A phenylalanine sits in a loop of a Clostridia protein, ribosomal RNA small subunit methyltransferase E, just beyond a short helix and with charged residues on either side. This patch was the site for a 93-residue minibinder. The structures here were computed, and every change in binding was judged by prediction, with no lab measurement.

Target sequence: MHRFIVRRADGFSPDETVELPREEAQHAVKVLRLREGDRIELLDGVGGAYAARIARADRDGASAVVCFRLPERESLVRLTLYMGLPKAEKLEFIAQKLTELGAIKLAPVIMARSVSRPDGKDGDKRRERLERIALEAAKQCGRGYVPEMAAPVSWKAALPAMAAHELMLLPWEEAQGLRLGDVYAAFPGARDIALLIGPEGGIAPDEAQEAEAQGARLVTLGPRILRAETAAVASAAAVMALWGDL

Starting binder: MSGRRRRVEIEVSIETPEGELRHRVAVDLVRLPSGRVRAPREYVLEFTGPDTDLTEEDPEAVGKVMRRYRGWRELARRFREALDEAREREARR

Modelled complex:
């Protein structure tokens, strides 16, 4: 199935003819060689996925006719991952997998044990790359919503932002006895969830204590030490399995 | 408005082979300027089971006890649905 994103705040209507943006049209015509009548999906960028058919495909562009809206693919749970800034390759991997898992936002956080501290123009370029990765992952997995890739923020700025969520989860190697399932049993109705994962060096005890003082639920992910990207993906998947749509 | 906060009481229960499980919570729903309704992270939790009657400040400790009973997942699902309905009613207000 070939999928194209055409951002439309109000979504599409049945029988509407939608012109593909220049880049999407070139890919459809020249690379995929799509023709009139071929089945595609349109993604509106705000959560809508639609069955559609190519109406016109030529040198000048491509258009599609909307058939119907597909069943909902977005969870009712709004998961934001606050990720202790890791090496760029890991952050890219995490962005891709969080998109597939249904998270709505990735927010990198500069923490005490972060080794990478991008700034200025380098930070903008890294953010733009994450945005492209999220877009392509959304198309690949059929998701009509493209998660937000936030600019990195300091720990001091991140803490109140995380505390504003309905539930703030902090998997931590030194956490004792509390599992995600225990938190779910206590707070099964949470829909707005912050998940904090430390960088390669882990979350510092002072940072964990500050977060706990702000209401973070410190949890264990079991007896084995997980790499940062493993912890991020596994924790997000577990959150989505308990509160979300997995 | 200072009255954007509204307290609701939610009670759910199920019958299990072990007896009745009951979960009762008083929650302050907060209507945000966006129109979205948020439930605060802190609940007043009461949980009653065959051998347990808890009113606790520590929700995670209550969660551990709840998970000991068969049917706890169904009780959690019923609570989720009831809270979602309460959010929807508040959003339409």
């Amino acid at each position: 199935m070939h999928r194209f994103i055409v951002r439309r705040a109000d979504g599409f209507s049945p029988d509407e003819t939608v012109e593909l943006p220049r880049e999407e049209a070139q890919h459809a015509v020249k690379v995929l060689r799509l023709r009139e009548g071929d089945r595609i999906e349109l993604l509106d960028g705000v959560g809508g996925a639609y069955a559609a058919r190519i109406a016109r495909a030529d040198r000048d562009g491509a258009s599609a006719v909307v058939c119907f809206r597909l069943p909902e693919r977005e969870s009712l749970v709004r998961l934001t991952l606050y990720m202790g800034l890791p090496k760029a390759e890991k952050l890219e991997f995490i962005a891709q997998k969080l998109t597939e898992l249904g998270a709505i936002k990735l927010a990198p956080v500069i923490m005490a044990r972060s080794v990478s501290r991008p700034d200025g123009k380098d930070g903008d370029k890294r953010r733009e790359r994450l945005e492209r990765i999220a877009l392509e992952a959304a198309k690949q997995c059929g998701r009509g919503y493209v998660p937000e890739m936030a600019a990195p923020v300091s720990w001091k700025a991140a803490l109140p932002a995380m505390a504003a969520h309905e539930l703030m989860l902090l998997p931590w190697e030194e956490a004792q006895g509390l599992r995600l399932g225990d938190v779910y049993a206590a707070f099964p109705g949470a829909r707005d969830i912050a998940l904090l994962i430390g960088p390669e060096g882990g979350i510092a005890p002072d940072e964990a204590q500050e977060a706990e003082a702000q209401g973070a639920r410190l949890v264990t992910l079991g007896p084995r030490i997980l790499r940062a990207e493993t912890a991020a993906v596994a924790s997000a998947a577990a959150v989505m399995a308990l509160w979300g749509d997995l | 408005m200072s009255g954007r906060r509204r307290r609701v009481e939610i009670e759910v229960s199920i019958e299990t082979p072990e007896g009745e499980l009951r979960h009762r919570v008083a929650v302050d729903l907060v209507r945000l300027p966006s129109g979205r309704v948020r439930a605060p992270r802190e609940y007043v939790l009461e949980f009653t089971g065959p051998d347990t009657d808890l009113t606790e400040e520590d929700p995670e400790a209550v969660g551990k006890v709840m998970r000991r009973y068969r049917g706890w997942r169904e009780l959690a699902r019923r609570f989720r649905e009831a809270l979602d309905e309460a959010r929807e009613r508040e959003a339409r207000r």

The binder laid two helices against the target's Phe187 and its surroundings, while a strand and loop reached toward Glu166. Arg78 and all residues numbered above 100 belong to the target, and the rest to the binder. Each step was compared with the best design so far, the incumbent.

The first step, R87F, replaced an arginine in the binder's second helix that formed a salt bridge with Glu166, hydrogen-bonded to the Gly189 backbone and rested against Arg191. The predicted verdict was an impaired binder. Phe87 found no steady contact, and Arg38 and Ala39 lost contacts with Glu166 too. A ring can supply neither the charge nor the hydrogen bond, which probably explains the loss.

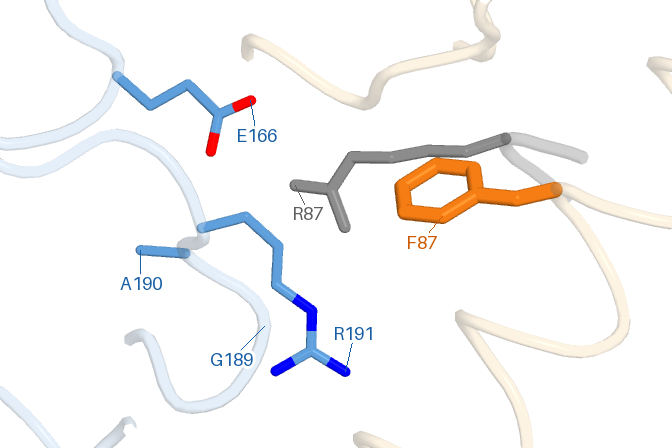
R87F near Glu166, Gly189 and Arg191, with the old side chain gray, the new one orange and target residues blue. These views use one predicted model apiece and draw its polar contacts as dashes; the discussion ignores those that don't recur across predictions.

A76M enlarged a second-helix alanine that nestled against Tyr184 and Pro188. Once it was made, the binder was predicted to grip far more loosely than the incumbent. No reliable pose emerged, perhaps because methionine needed more room than this close approach allowed.

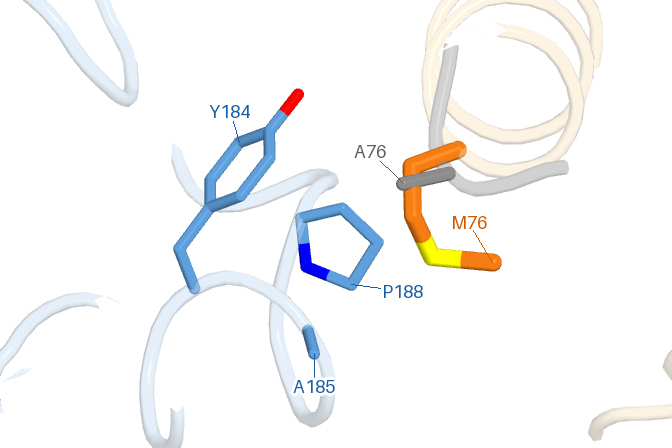
A76M beside Tyr184, Ala185 and Pro188.

E42M + R87Y changed a loop glutamate that only grazed Arg217, along with the arginine bridging to Glu166. In the model, the pair seemed to hurt binding badly. The complex had no dependable arrangement. Losing the salt bridge again was a plausible cause, though Met42 may have contributed.

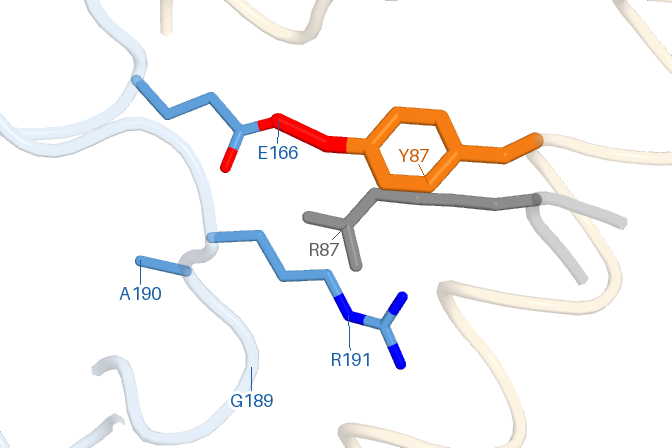
R87Y near Glu166, Gly189 and Arg191.

R67D + R80M touched both helices. Arg67, in the first, paired with Asp182 and lay on Gly181 and Ala185; Arg80, in the second, hydrogen-bonded to the backbones of Pro188 and Trp243. Introduced into the incumbent, the edits produced a large loss in predicted binding. The binder could not be placed with confidence. Aspartate would be expected to repel Asp182, and methionine cannot donate those hydrogen bonds, so either could have been responsible.

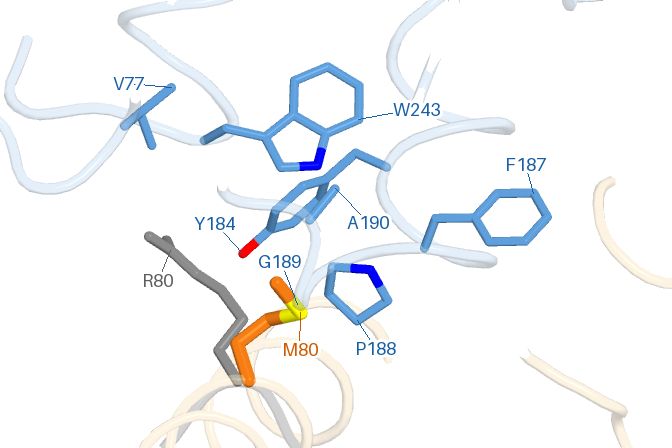
R80M near Tyr184, Pro188 and Trp243, overlaid on the earlier pose.

E42Q + E60L removed two negative charges. Glu42 hardly met the target, while Glu60, in the first helix, lay against Leu178 and formed a salt bridge with Arg217. The variant was predicted to be strongly affinity-enhancing, and it became the incumbent. Leu60 packed against Leu178, Val183, Phe187 and Arg217, while Gln42 hydrogen-bonded to the Ala186 backbone and touched Phe187. This largely greasy patch probably suited neutral side chains well enough to outweigh the lost salt bridge, though neither edit was tested alone.

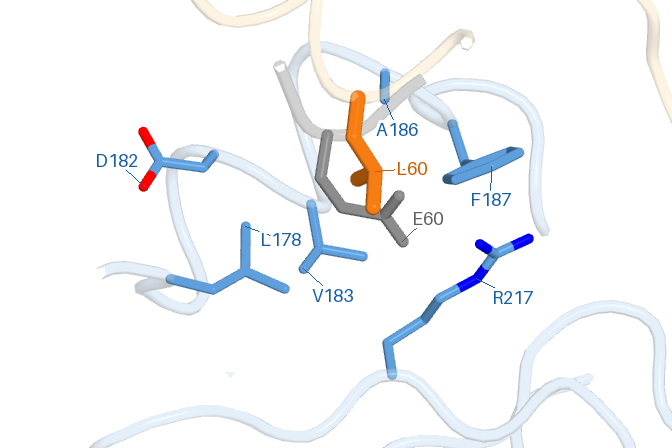
E60L among Leu178, Val183, Phe187 and Arg217.

R36L + V37F altered the binder's third strand, where Arg36 leaned on the target's Arg78 despite their like charges and Val37 brushed Glu166. From what the model said, the pair likely diminished binding. Leu36 had no stable partner, and Phe37 still only skimmed Glu166. Arginines can stack against each other, so that contact may have been worth more than the repulsion cost.

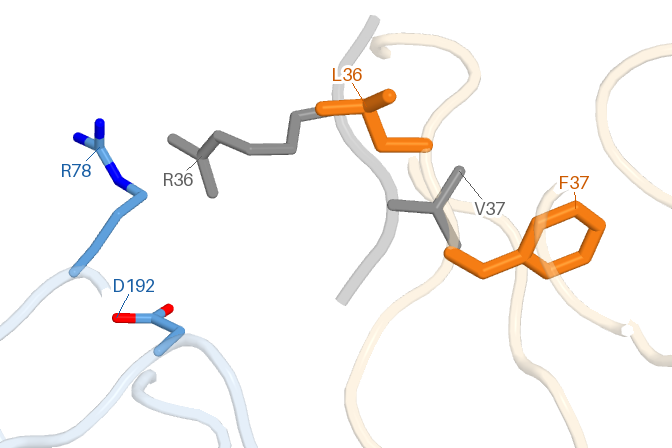
R36L + V37F near the target's Arg78 and Asp192.

R36Y changed the same arginine alone, putting a ring in the position facing the target's Arg78. The computed verdict was a severely impaired binder. With no trustworthy pose, the contacts could not explain the size of the drop, but both replacements suggested that arginine was useful here.

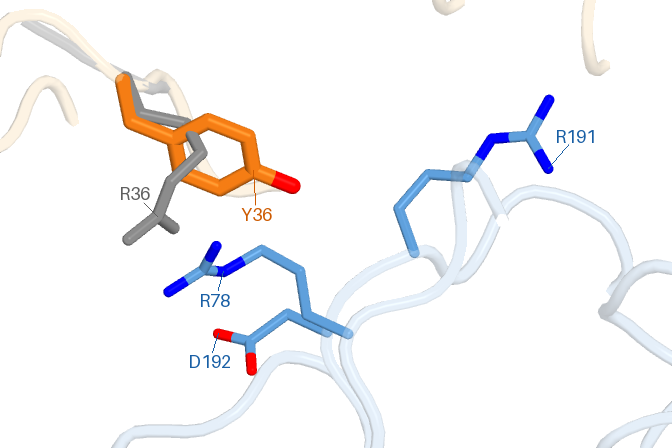
R36Y near the target's Arg78, Arg191 and Asp192, overlaid on the earlier pose.

P59I + R80D replaced a first-helix proline resting on Phe187 and the arginine that bound the Pro188 and Trp243 backbones, close to Arg191. With these edits, the binder was expected to hold on much more weakly. It settled into no convincing pose. Aspartate might complement Arg191, but like methionine it cannot donate hydrogen bonds to backbone carbonyls. The proline's loss may also have mattered.

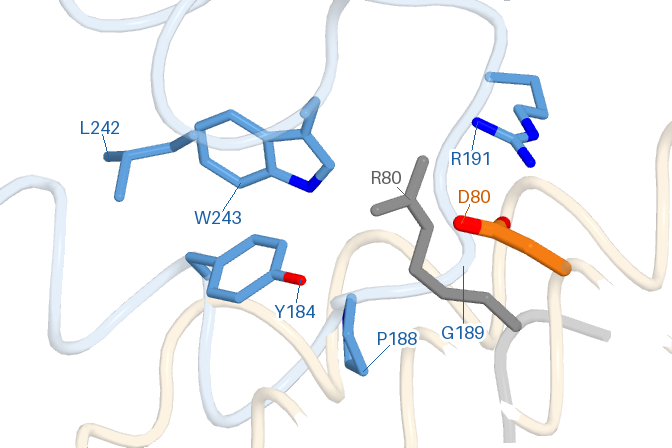
R80D near Pro188, Arg191 and Trp243, overlaid on the earlier pose.

Q42W + R67H exchanged the glutamine bonded to Ala186 and the arginine paired with Asp182. The combination seemed to hurt modelled binding. Trp42 spread over Phe187, Pro188 and Gly189 without the hydrogen bond, and His67 reached only Ala185. The added packing apparently did not repay the lost polar contacts.

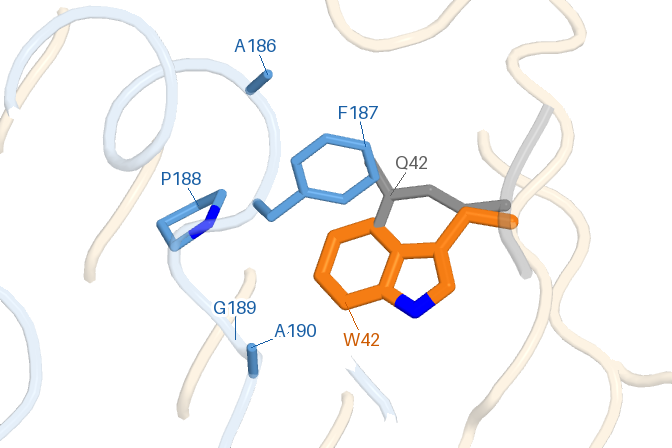
Q42W beside Phe187, Pro188 and Gly189.

W72F + R87E shrank a second-helix tryptophan lying on Tyr184 and Ala185 and reversed the charge facing Glu166. In the incumbent, these edits produced a steep predicted loss in binding. Phe72 kept only Ala185, and Glu87 made no lasting contact, although Arg38 took over the bonds to Glu166 and Gly189. Charge repulsion and reduced packing were both plausible causes.

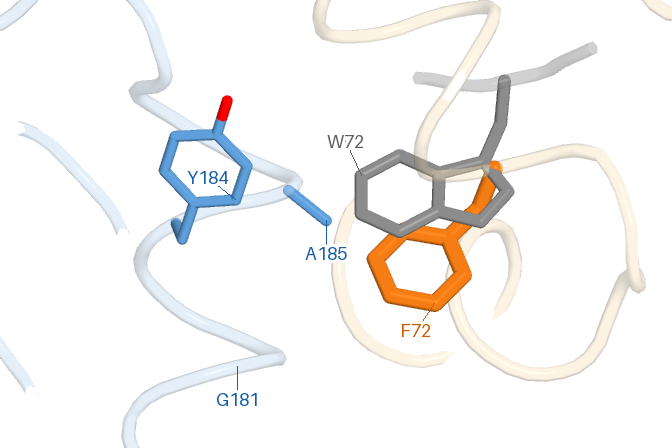
W72F beside Gly181, Tyr184 and Ala185.

K64L + W72Y changed a first-helix lysine that touched Asp182 and the same tryptophan on Tyr184 and Ala185. The variant was computed to be affinity-preserving, and the incumbent stayed. Leu64 still touched Asp182, while Tyr72 gave up Tyr184 but hydrogen-bonded to the Ala185 backbone. Both positions may have been tolerant, or small gains and losses may have cancelled.

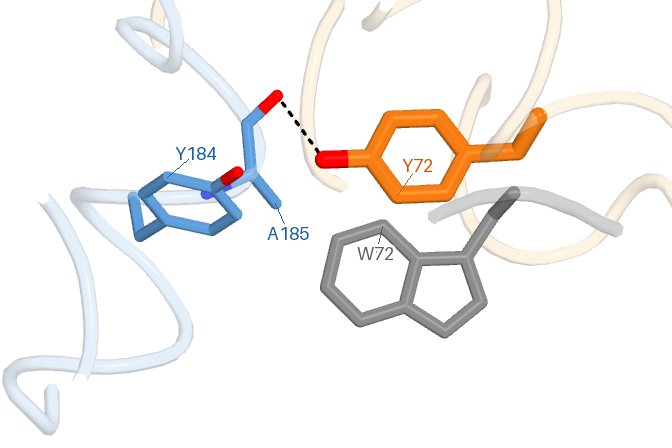
W72Y beside Tyr184 and Ala185.

Q42R + K64R put arginines in place of the glutamine on Ala186 and Phe187 and the lysine on Asp182. According to the model, this likely weakened binding. Arg42 kept Phe187 but lost the hydrogen bond to Ala186, and Arg64 touched Asp182 without forming a salt bridge. Neither arginine seemed to gain anything to offset that loss.

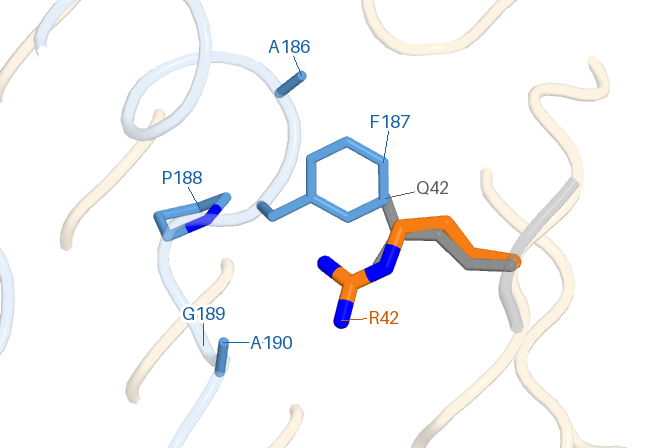
Q42R near Ala186, Phe187 and Pro188.

P59I + G63M edited the first helix, at the proline on Phe187 and a glycine that barely reached Ala185 and Ala186. The predicted verdict was a greatly impaired binder. No credible pose was found. Methionine may have crowded the two alanines, or isoleucine may have disturbed the helix where proline had stiffened it.

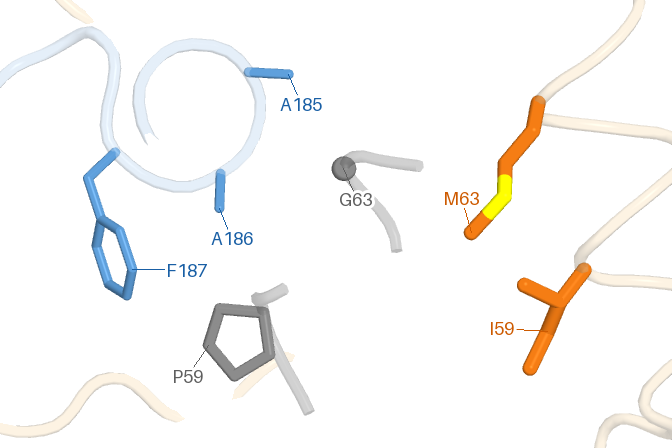
P59I + G63M near Ala185, Ala186 and Phe187, overlaid on the earlier pose.

P59V + R87M replaced the proline on Phe187 and the arginine bound to Glu166 and Gly189. Once both edits were made, the predicted grip was far looser than the incumbent's. The binder's placement was again uncertain. Methionine, like the other replacements at 87, lacked the positive charge that Glu166 appeared to favor. Pro59 was never changed alone, so its share remained unknown.

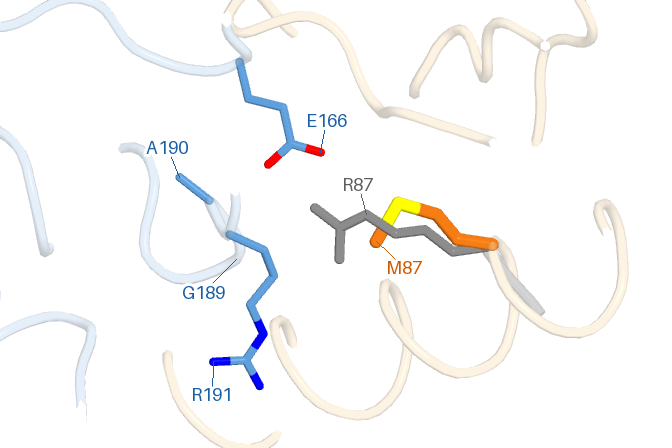
R87M near Glu166, Gly189 and Arg191, overlaid on the earlier pose.

A39L enlarged a loop alanine whose backbone hydrogen-bonded to Glu166. The edit seemed to help predicted binding, and it was carried forward. Leu39 kept that bond and added packing on Gly189, whose lack of a side chain probably left room for it. Nearby, Arg41 regained contacts with Ala163 and Glu166, while Gln42 let go of Ala186 and Phe187.

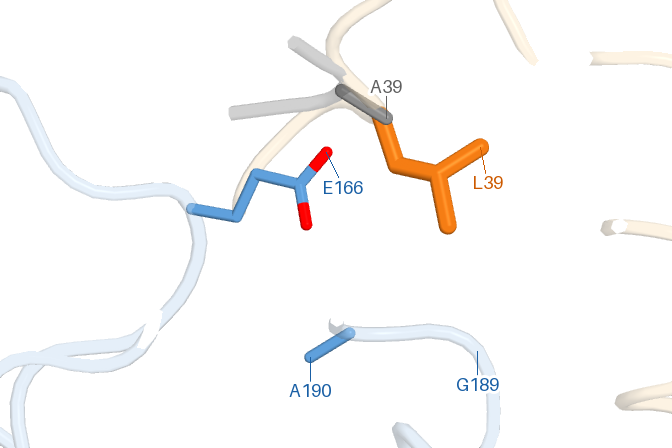
A39L beside Glu166, Gly189 and Ala190.

The best design overall carried A39L + E42Q + E60L. It was predicted to bind far better than the start, with a confidently modelled interface in which Gln42 now hydrogen-bonded to Arg217.

Final binder: MSGRRRRVEIEVSIETPEGELRHRVAVDLVRLPSGRVRLPRQYVLEFTGPDTDLTEEDPLAVGKVMRRYRGWRELARRFREALDEAREREARR

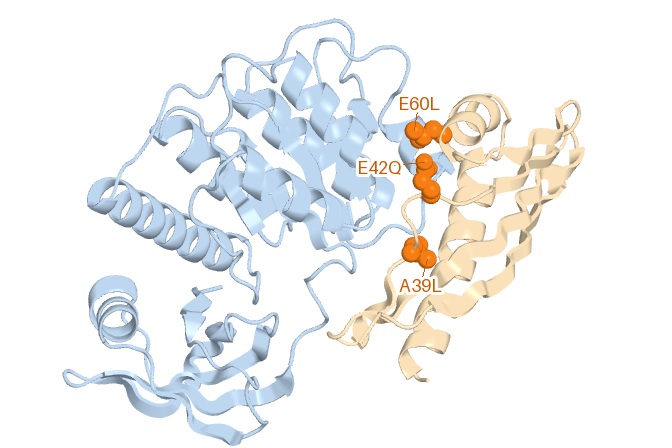
The final complex, with the target pale blue, the binder pale orange and side chains that differ from the start as orange spheres.

For this target, the predictions favored a nonpolar center with polar anchors around it. In the center, that meant leucine at binder position 60 against Leu178, Val183 and Phe187, together with a neutral glutamine at 42, and leucine at 39 over Gly189. Position 76 appeared to need a small side chain against Tyr184 and Pro188. The anchors were arginines at 87 for Glu166 and at 36 against the target's Arg78. Keeping Arg67 for Asp182, Arg80 by Pro188 and Pro59 on Phe187 also looked prudent, though the evidence came only from paired edits.

The predictions argued against removing or reversing those positive charges, and against bulk at 76 and possibly 63. Leucine at 64 with tyrosine at 72 was tolerated. Extra hydrophobic bulk was favored only where it apparently had room and a surface to rest on.